Designing a minibinder against a HicB family protein

A phenylalanine stood out from one helix of the target, a HicB family protein from the Parcubacteria group, beside a β-strand whose backbone was open to pairing. A 93-residue minibinder was modelled across this site. All structures and binding outcomes here came from prediction, and none was measured in an experiment.

Target sequence: MKYKNTLNKGSVRYIIFEEDNVWYGVALEFNIVESGDNPIEVLSLLFESIEGYIETARKIKSRPMPLNQKPDKEYEDMWQRMYFV

Starting binder sequence: LKFLIANLTFKLVKKKKDDDDDDDDDKKKKKKLLKLVPSLVFSEDSLSKEAKKAAEKKIKEANKQIEKAEDEDEYKNALEQILEILIQLLLNN

Folding the sequences together gives this model.
């Protein structure tokens, strides 16, 4: 009814940031967190993880909720602080 | 501290258009391609507004190439262009 993301299409917000000399990548609606030594590695890892998450969900014919999670508060707050428009 | 926030869409599309023997059978699982389409880029480090707009334009153009891609190789090549743009934003170059 109200799920924006389906097995065939959707949208995901993501953040790449550095903290304490470690780079992090977060996909908010999937609550995926990747980390690495540099932003190139992390961006690549995050996109691979997003693809893998969706492909796995398709393979198992997942219900909608795993693709439409409420983001952890820490990362939702981070998104809201960083967004300018 | 440097960061990037953005959005991407994803969609499942037909992998090839001129392989029409699938009209006969369908059930060819390898004919589906999952595409990630990054659509917006934001940065708190306040790069010049002109630099941000230029990067968004480049991403929008590369997304047209993702949309046109009909196989994994074309899609991966187009996606790599977007990843390179995002990396340059993060490195402030």
């Amino acid at each position: 009814m109200k799920y924006k993301n389906t097995l065939n299409k959707g949208s995901v917000r993501y953040i790449i940031f550095e903290e304490d000399n470690v780079w992090y990548g977060v996909a908010l609606e999937f609550n995926i967190v990747e980390s690495g030594d540099n932003p190139i590695e992390v961006l690549s890892l995050l996109f691979e993880s997003i693809e893998g998450y969706i492909e796995t969900a398709r393979k198992i014919k997942s219900r909608p909720m795993p693709l439409n999670q409420k983001p952890d508060k820490e990362y939702e707050d981070m998104w809201q602080r960083m967004y300018f428009v | 501290l440097k960061f990037l926030i953005a959005n991407l869409t994803f969609k499942l599309v037909k992998k090839k258009k001129d392989d029409d023997d699938d009209d006969d059978d369908d059930k060819k699982k390898k004919k589906k391609l999952l595409k990630l389409v990054p659509s917006l880029v934001f940065s708190e480090d306040s790069l010049s507004k002109e630099a941000k707009k230029a990067a968004e334009k480049k991403i929008k153009e590369a997304n047209k190439q993702i949309e046109k891609a009909e196989d994994e190789d074309e899609y991966k090549n187009a996606l790599e262009q977007i990843l390179e743009i995002l990396i340059q934003l993060l490195l402030n170059n």

The binder's first strand paired with the target's backbone from N8 to I16, while its second strand and third helix lay against the target helix bearing F47. Each mutant was made from the best design so far, the incumbent, and compared with it. Mutations always name binder residues.

The first mutant was I5M/N7V/F10L/L83E. Binder I5 had touched target I15, W79, M82 and Y83, N7 had grazed the target's strand, F10 had nestled among target residues including V12, F30 and I54, and L83 had covered target L43 and F47. With these mutations introduced, the predicted verdict for binding was impairment. No reliable bound arrangement emerged. A carboxylate against hydrophobic side chains was a plausible cause, though the mutations could not be separated.

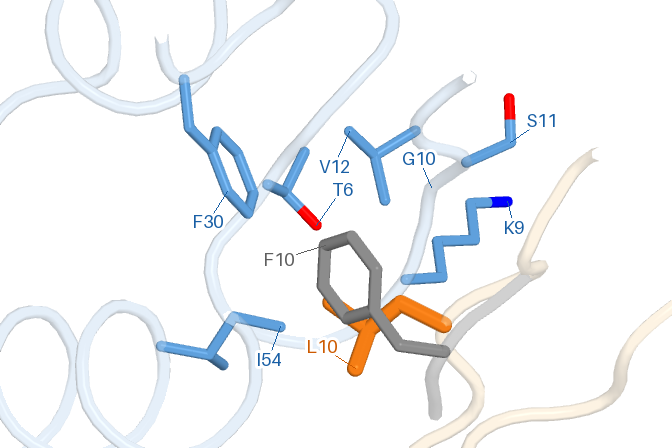
F10L is shown with the old side chain in gray, the new one in orange, and target residues including G10, V12, F30 and I54 in blue. These views use one predicted model apiece and draw its polar contacts as dashes; some don't hold up in repeat predictions, and the text doesn't count them.

In N7E/F42H, the asparagine had only brushed target S11 through Y14, and the phenylalanine had no lasting partner. For this pair, predicted binding was higher, and it became the incumbent. Binder E7 hydrogen-bonded to target S11, and H42 to the backbone of target M82 and V85, although binder Y75 lost its bond to target E51. Either new polar group may have helped anchor an underused position.

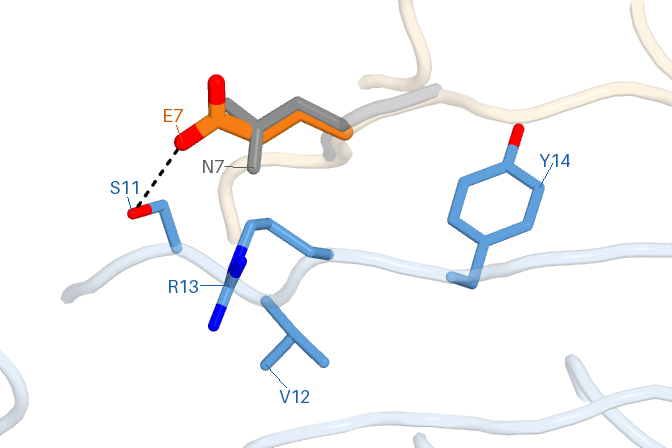
N7E is shown with target S11, V12, R13 and Y14.

Next came K2H/F3L/A6L/E7Y. Binder K2 and A6 had paired with the backbone of target E18 and Y14, F3 had touched target F17, M82 and V85, and E7 had bonded to target S11. Judged against the incumbent, the modelled hold was looser. The pairing survived, H2 reached target W23, and Y7 lay on target R13 and W79. However, the S11 bond vanished and both L3 and H42 lost their links to target V85, which probably outweighed the added packing.

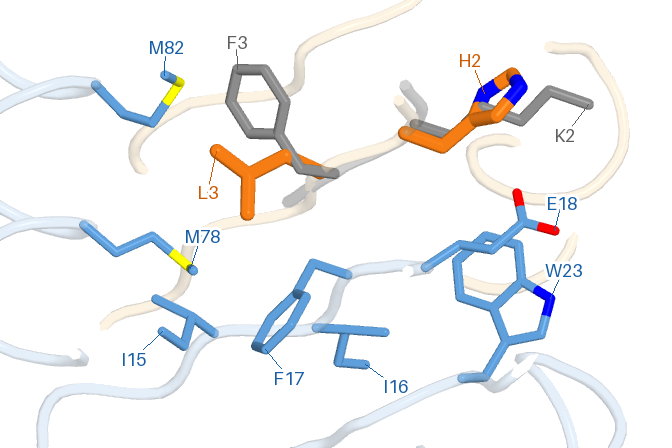
F3L and K2H are shown with target F17, E18, W23 and M82.

T9L/V41M replaced a threonine that skimmed target G10 and S11 and a valine resting on target Y83. Predicted affinity was roughly maintained, and the incumbent stayed. Binder L9 packed against target S11, while M41 found no stable partner and H42 took up contact with target Y83, apparently an even trade.

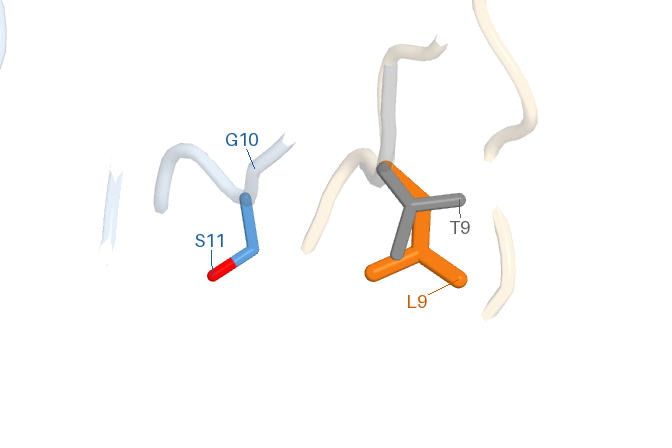
T9L is shown with target G10 and S11.

L34A/P38I altered the second strand, where the leucine had lain on target E51, I54 and E55 and the proline on target F47. The computed result for binding was a large loss relative to the incumbent. The model could not place the binder confidently. Alanine offers little surface, and replacing proline removes a backbone restraint, so either change might have unsettled this strand.

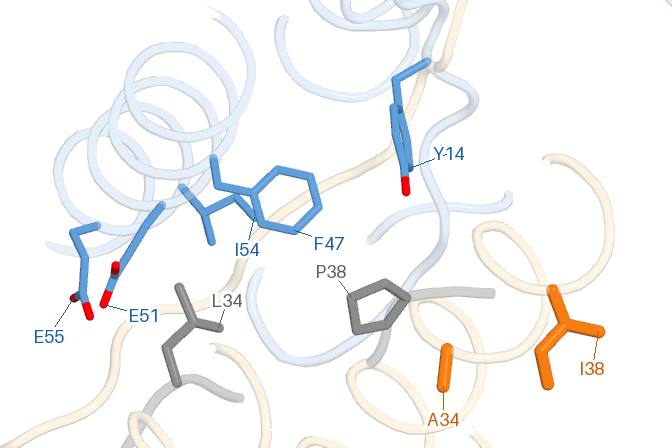
L34A and P38I are laid onto the earlier design's pose, with target F47, E51, I54 and E55.

In K2E/K11I/P38L/L90D, binder K2 had paired with target E18, K11 had grazed target N8 and K9, P38 had met target F47, and L90 had covered target I16, W23 and P39. Once these mutations were made, predicted recognition deteriorated sharply. Again no trustworthy complex formed. Possible causes included aspartate in a hydrophobic patch, glutamate near target E18, and the missing proline.

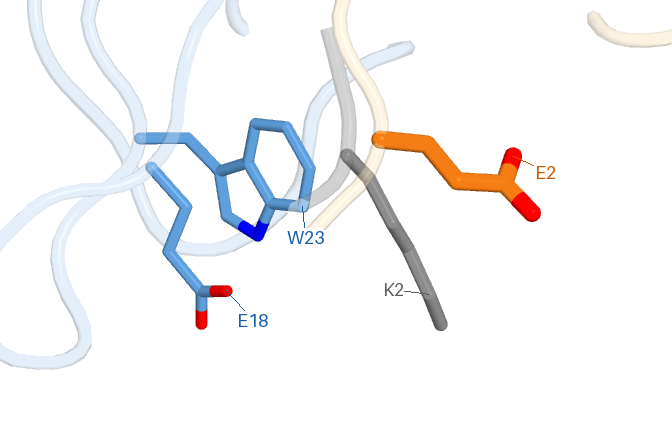
K2E is shown with target E18 and W23.

L12E/I87T changed a leucine touching target N8 and R58 and an isoleucine touching target I40 and L43. With both introduced, the predicted verdict was essentially no change, so neither was kept. Binder E12 retained its backbone bond and formed a salt bridge with target R58, while T87 let go of target L43. Exposed salt bridges often gain little over hydration, which may have applied here.

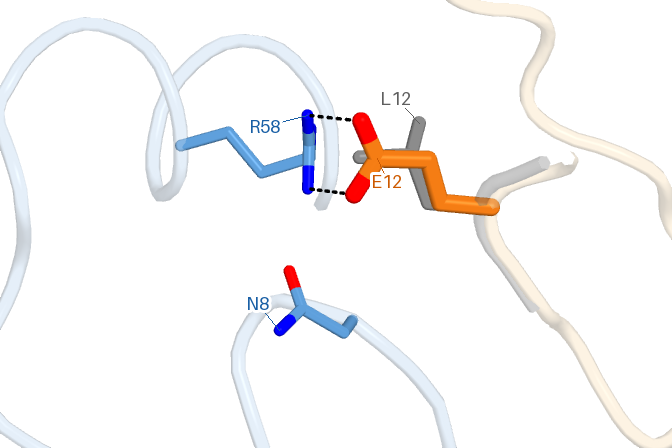
L12E is shown with target N8 and R58.

A6I/K11F/L34Y/D45W enlarged binder side chains. A6 had sat on target Y14, K11 had skirted target N8 and K9, L34 had rested on target E51, I54 and E55, and D45 had no regular contact. For this mutant, computed binding was lower. Binder Y34 bonded to the backbone of target L7 and reached target R58, but I6, F11 and W45 found no new partners. The contacts did not explain the decline.

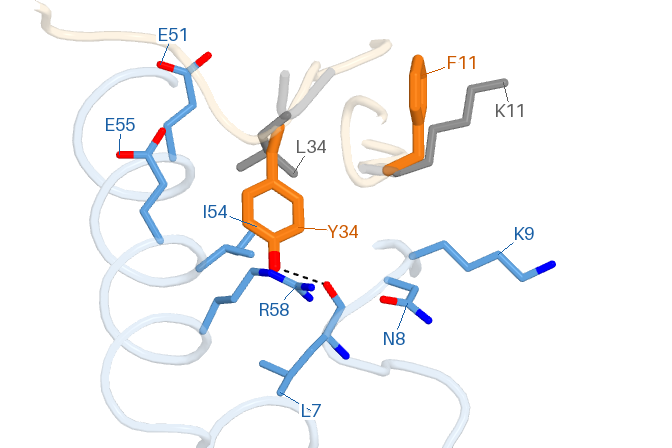
L34Y and K11F are shown with target L7, N8, K9, I54, E55 and R58.

L8V/P38S followed. The leucine had packed among target V12, Y14, F47 and I50, and the proline against target F47. Judged against the incumbent, the predicted hold was far looser. Binder V8 kept its backbone bond but packed only on target Y14, S38 lost steady contact, and L34 came away from the target helix. The second strand seemed to have lifted, as might happen without its proline.

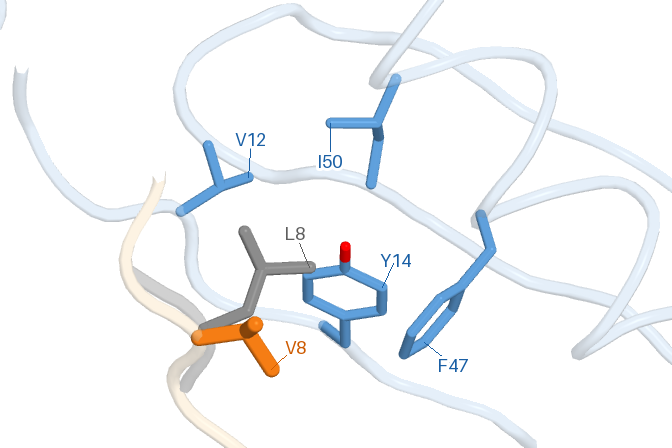
L8V is shown with target V12, Y14, F47 and I50.

In F10Y/L86Q, the phenylalanine had touched target N5, K9 through S11 and I54, and the leucine had touched target L43. Predicted affinity increased, and this mutant became the incumbent. Binder Y10 kept an aromatic ring on target I54 and added hydrogen bonds to the backbone of target T6 and K9, while Q86 bonded to target Y14. Both likely satisfied polar groups bordering the hydrophobic surface, though their shares were unknown.

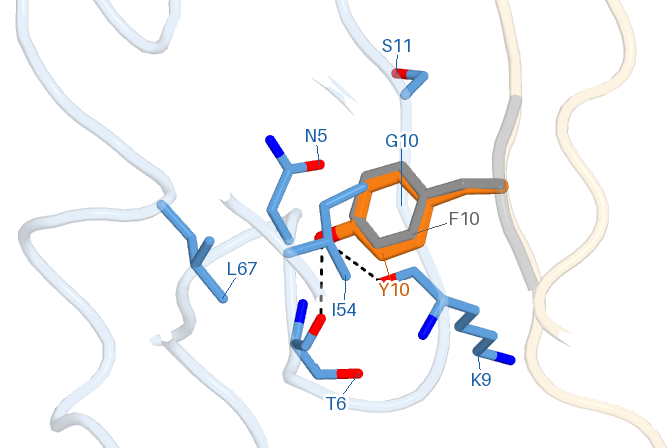
F10Y is shown with target N5, T6, K9, G10 and I54.

Next was L1F/A6G/L8D/L90F. Binder L1 had brushed target E18, A6 had met target Y14, L8 had lain among target V12, Y14, F47 and I50, and L90 had spanned target I16, W23 and P39. The modelled result for binding was a heavy loss relative to the incumbent. Binder F1 had no stable contact, G6 kept just its backbone bond, and F90 reached only target W23. Binder D8 put a charge against target Y14 and F47, probably at a high cost in shed water, and glycine may have weakened the strand.

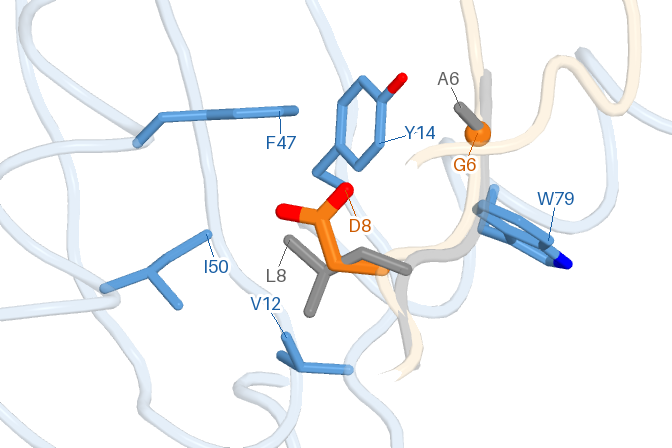
L8D and A6G are shown with target V12, Y14, F47 and I50.

In L8V/L34T/E44S/I87A, binder L8 had occupied that same pocket, L34 had lain on target E51, I54 and E55, E44 had grazed target V85, and I87 had covered target I40 and L43. With these mutations made, predicted recognition improved, giving a new incumbent. Binder T34 hydrogen-bonded to target E55 and R58, A87 settled on target P39 and I40, and S44 had no lasting contact. Threonine plausibly suited its charged surroundings, although no mutation was tested alone. Binder V8 now packed on target V12, Y14 and F47, which cast suspicion on P38S for the earlier L8V/P38S loss.

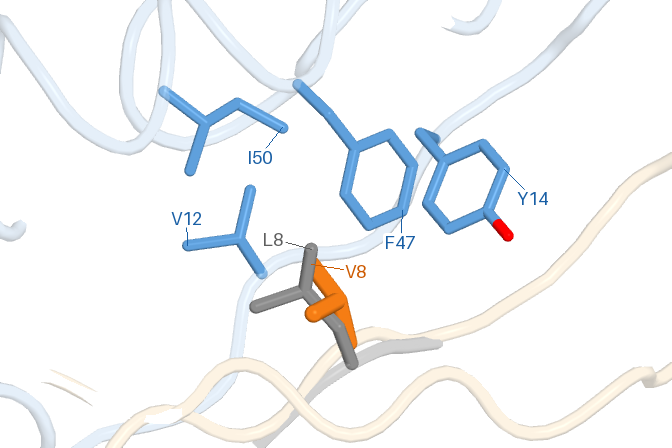
L8V is shown with target V12, Y14, F47 and I50.

A6R/T9S/L36F/L79E came next. Binder A6 had touched target Y14, T9 had skimmed target G10 and S11, and L36 and L79 had both rested on target F47, with L36 also reaching target E51. With the set introduced, the predicted verdict was severe impairment. Binder R6 added a bond to target Y14 and S9 changed little, but F36 and E79 both left target F47, and T34 lost its bond to target E55. Binder E79 also sat near target E51, so repulsion probably compounded the lost packing.

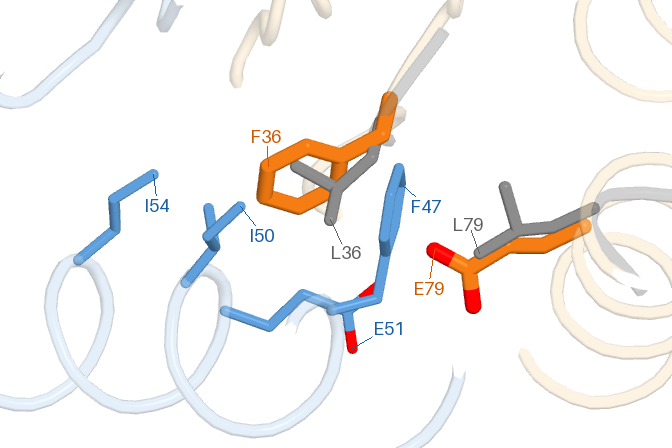
L36F and L79E are shown with target F47, I50, E51 and I54.

I5L/L36M exchanged an isoleucine among target I15, W79, M82 and Y83 and a leucine on target F47 and E51. For this pair, predicted binding held about steady, and the incumbent remained. Binder L5 kept the same partners, as did M36, which also reached target I50. Similarly sized hydrophobic side chains appeared interchangeable here.

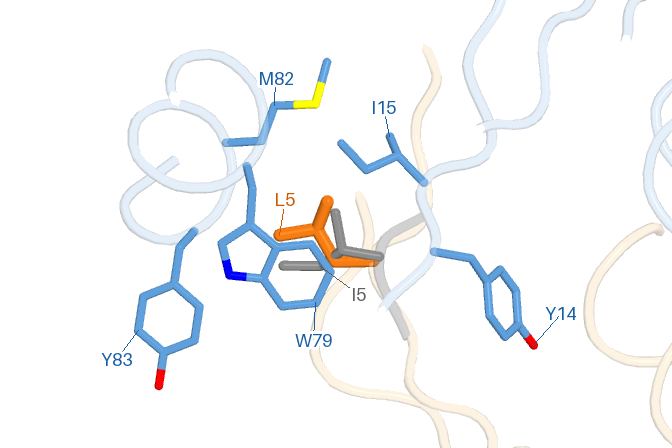
I5L is shown with target I15, W79, M82 and Y83.

In E84S/I85V, the glutamate had lightly touched target I40 and the isoleucine had no consistent contact. Judged against the incumbent, the modelled hold was neither clearly firmer nor looser, and the mutant was set aside. Neither new residue engaged the target, suggesting peripheral positions, though binder L83 lost contact with target L43.

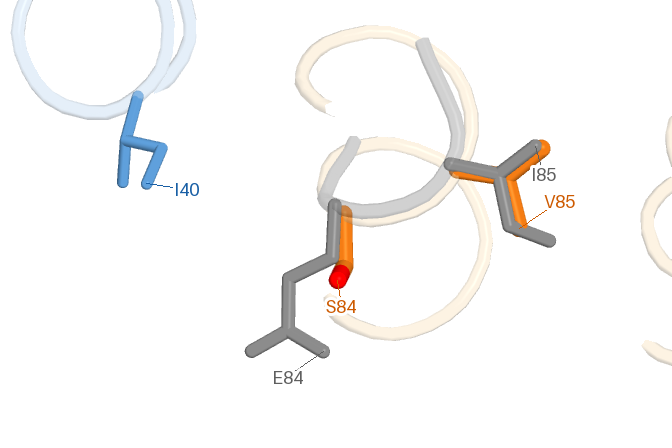
E84S and I85V are shown with target I40.

I5L/Q86M changed the isoleucine beside target I15, W79, M82 and Y83 and the glutamine bonded to target Y14. Predicted affinity was approximately maintained, leaving the incumbent in place. Binder L5 again preserved its contacts, and M86 packed on target Y14, perhaps making up for the lost hydrogen bond.

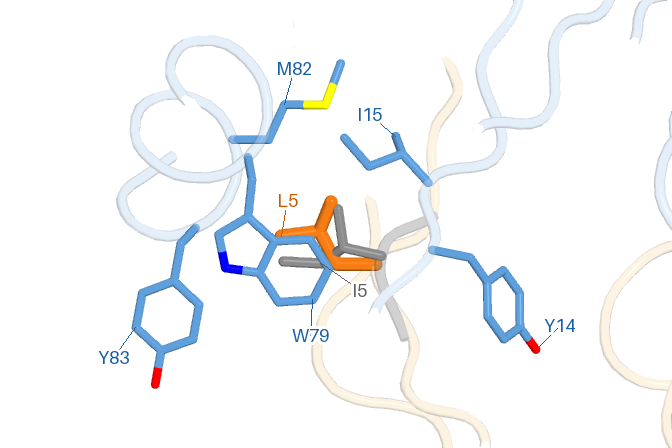
I5L is shown with target Y14, I15, W79, M82 and Y83.

The best design overall thus carried N7E/L8V/F10Y/L34T/F42H/E44S/L86Q/I87A. Its predicted binding was far better than the starting design's, and its interface was modelled with confidence.

Final binder sequence: LKFLIAEVTYKLVKKKKDDDDDDDDDKKKKKKLTKLVPSLVHSSDSLSKEAKKAAEKKIKEANKQIEKAEDEDEYKNALEQILEIQAQLLLNN

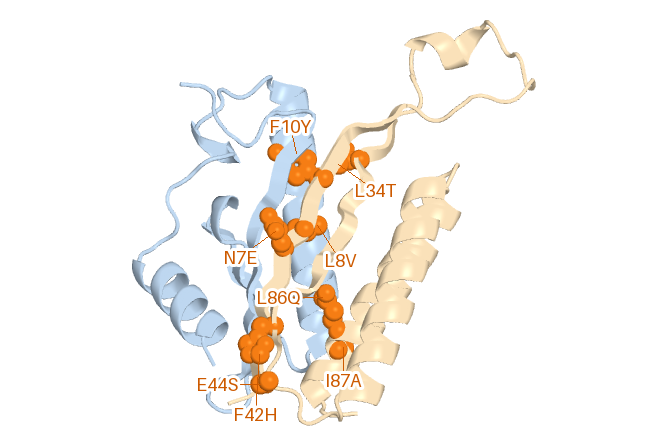
The whole final complex is shown with the target in pale blue, the binder in pale orange, and side chains that differ from the start as orange spheres.

The predictions favored a binder whose even positions from 2 to 12 paired with the target's backbone, alongside a hydrophobic core. Around target F47, that meant leucine or valine at binder position 8, leucine or methionine at 36, proline at 38, and leucines at 79 and 83. Binder F3, isoleucine or leucine at 5, and L90 covered the neighboring hydrophobic patches. At the margins, the favored designs offered hydrogen bonds: E7 to target S11, Y10 and H42 to the target's backbone, T34 to target E55 and R58, and Q86 to target Y14, where methionine packing served about as well.

The predictions argued against acidic residues at binder positions 8, 79, 83 and 90, against replacing P38, and against adding bulk that found no partner. Because these changes always came with others, each warning remained an inference.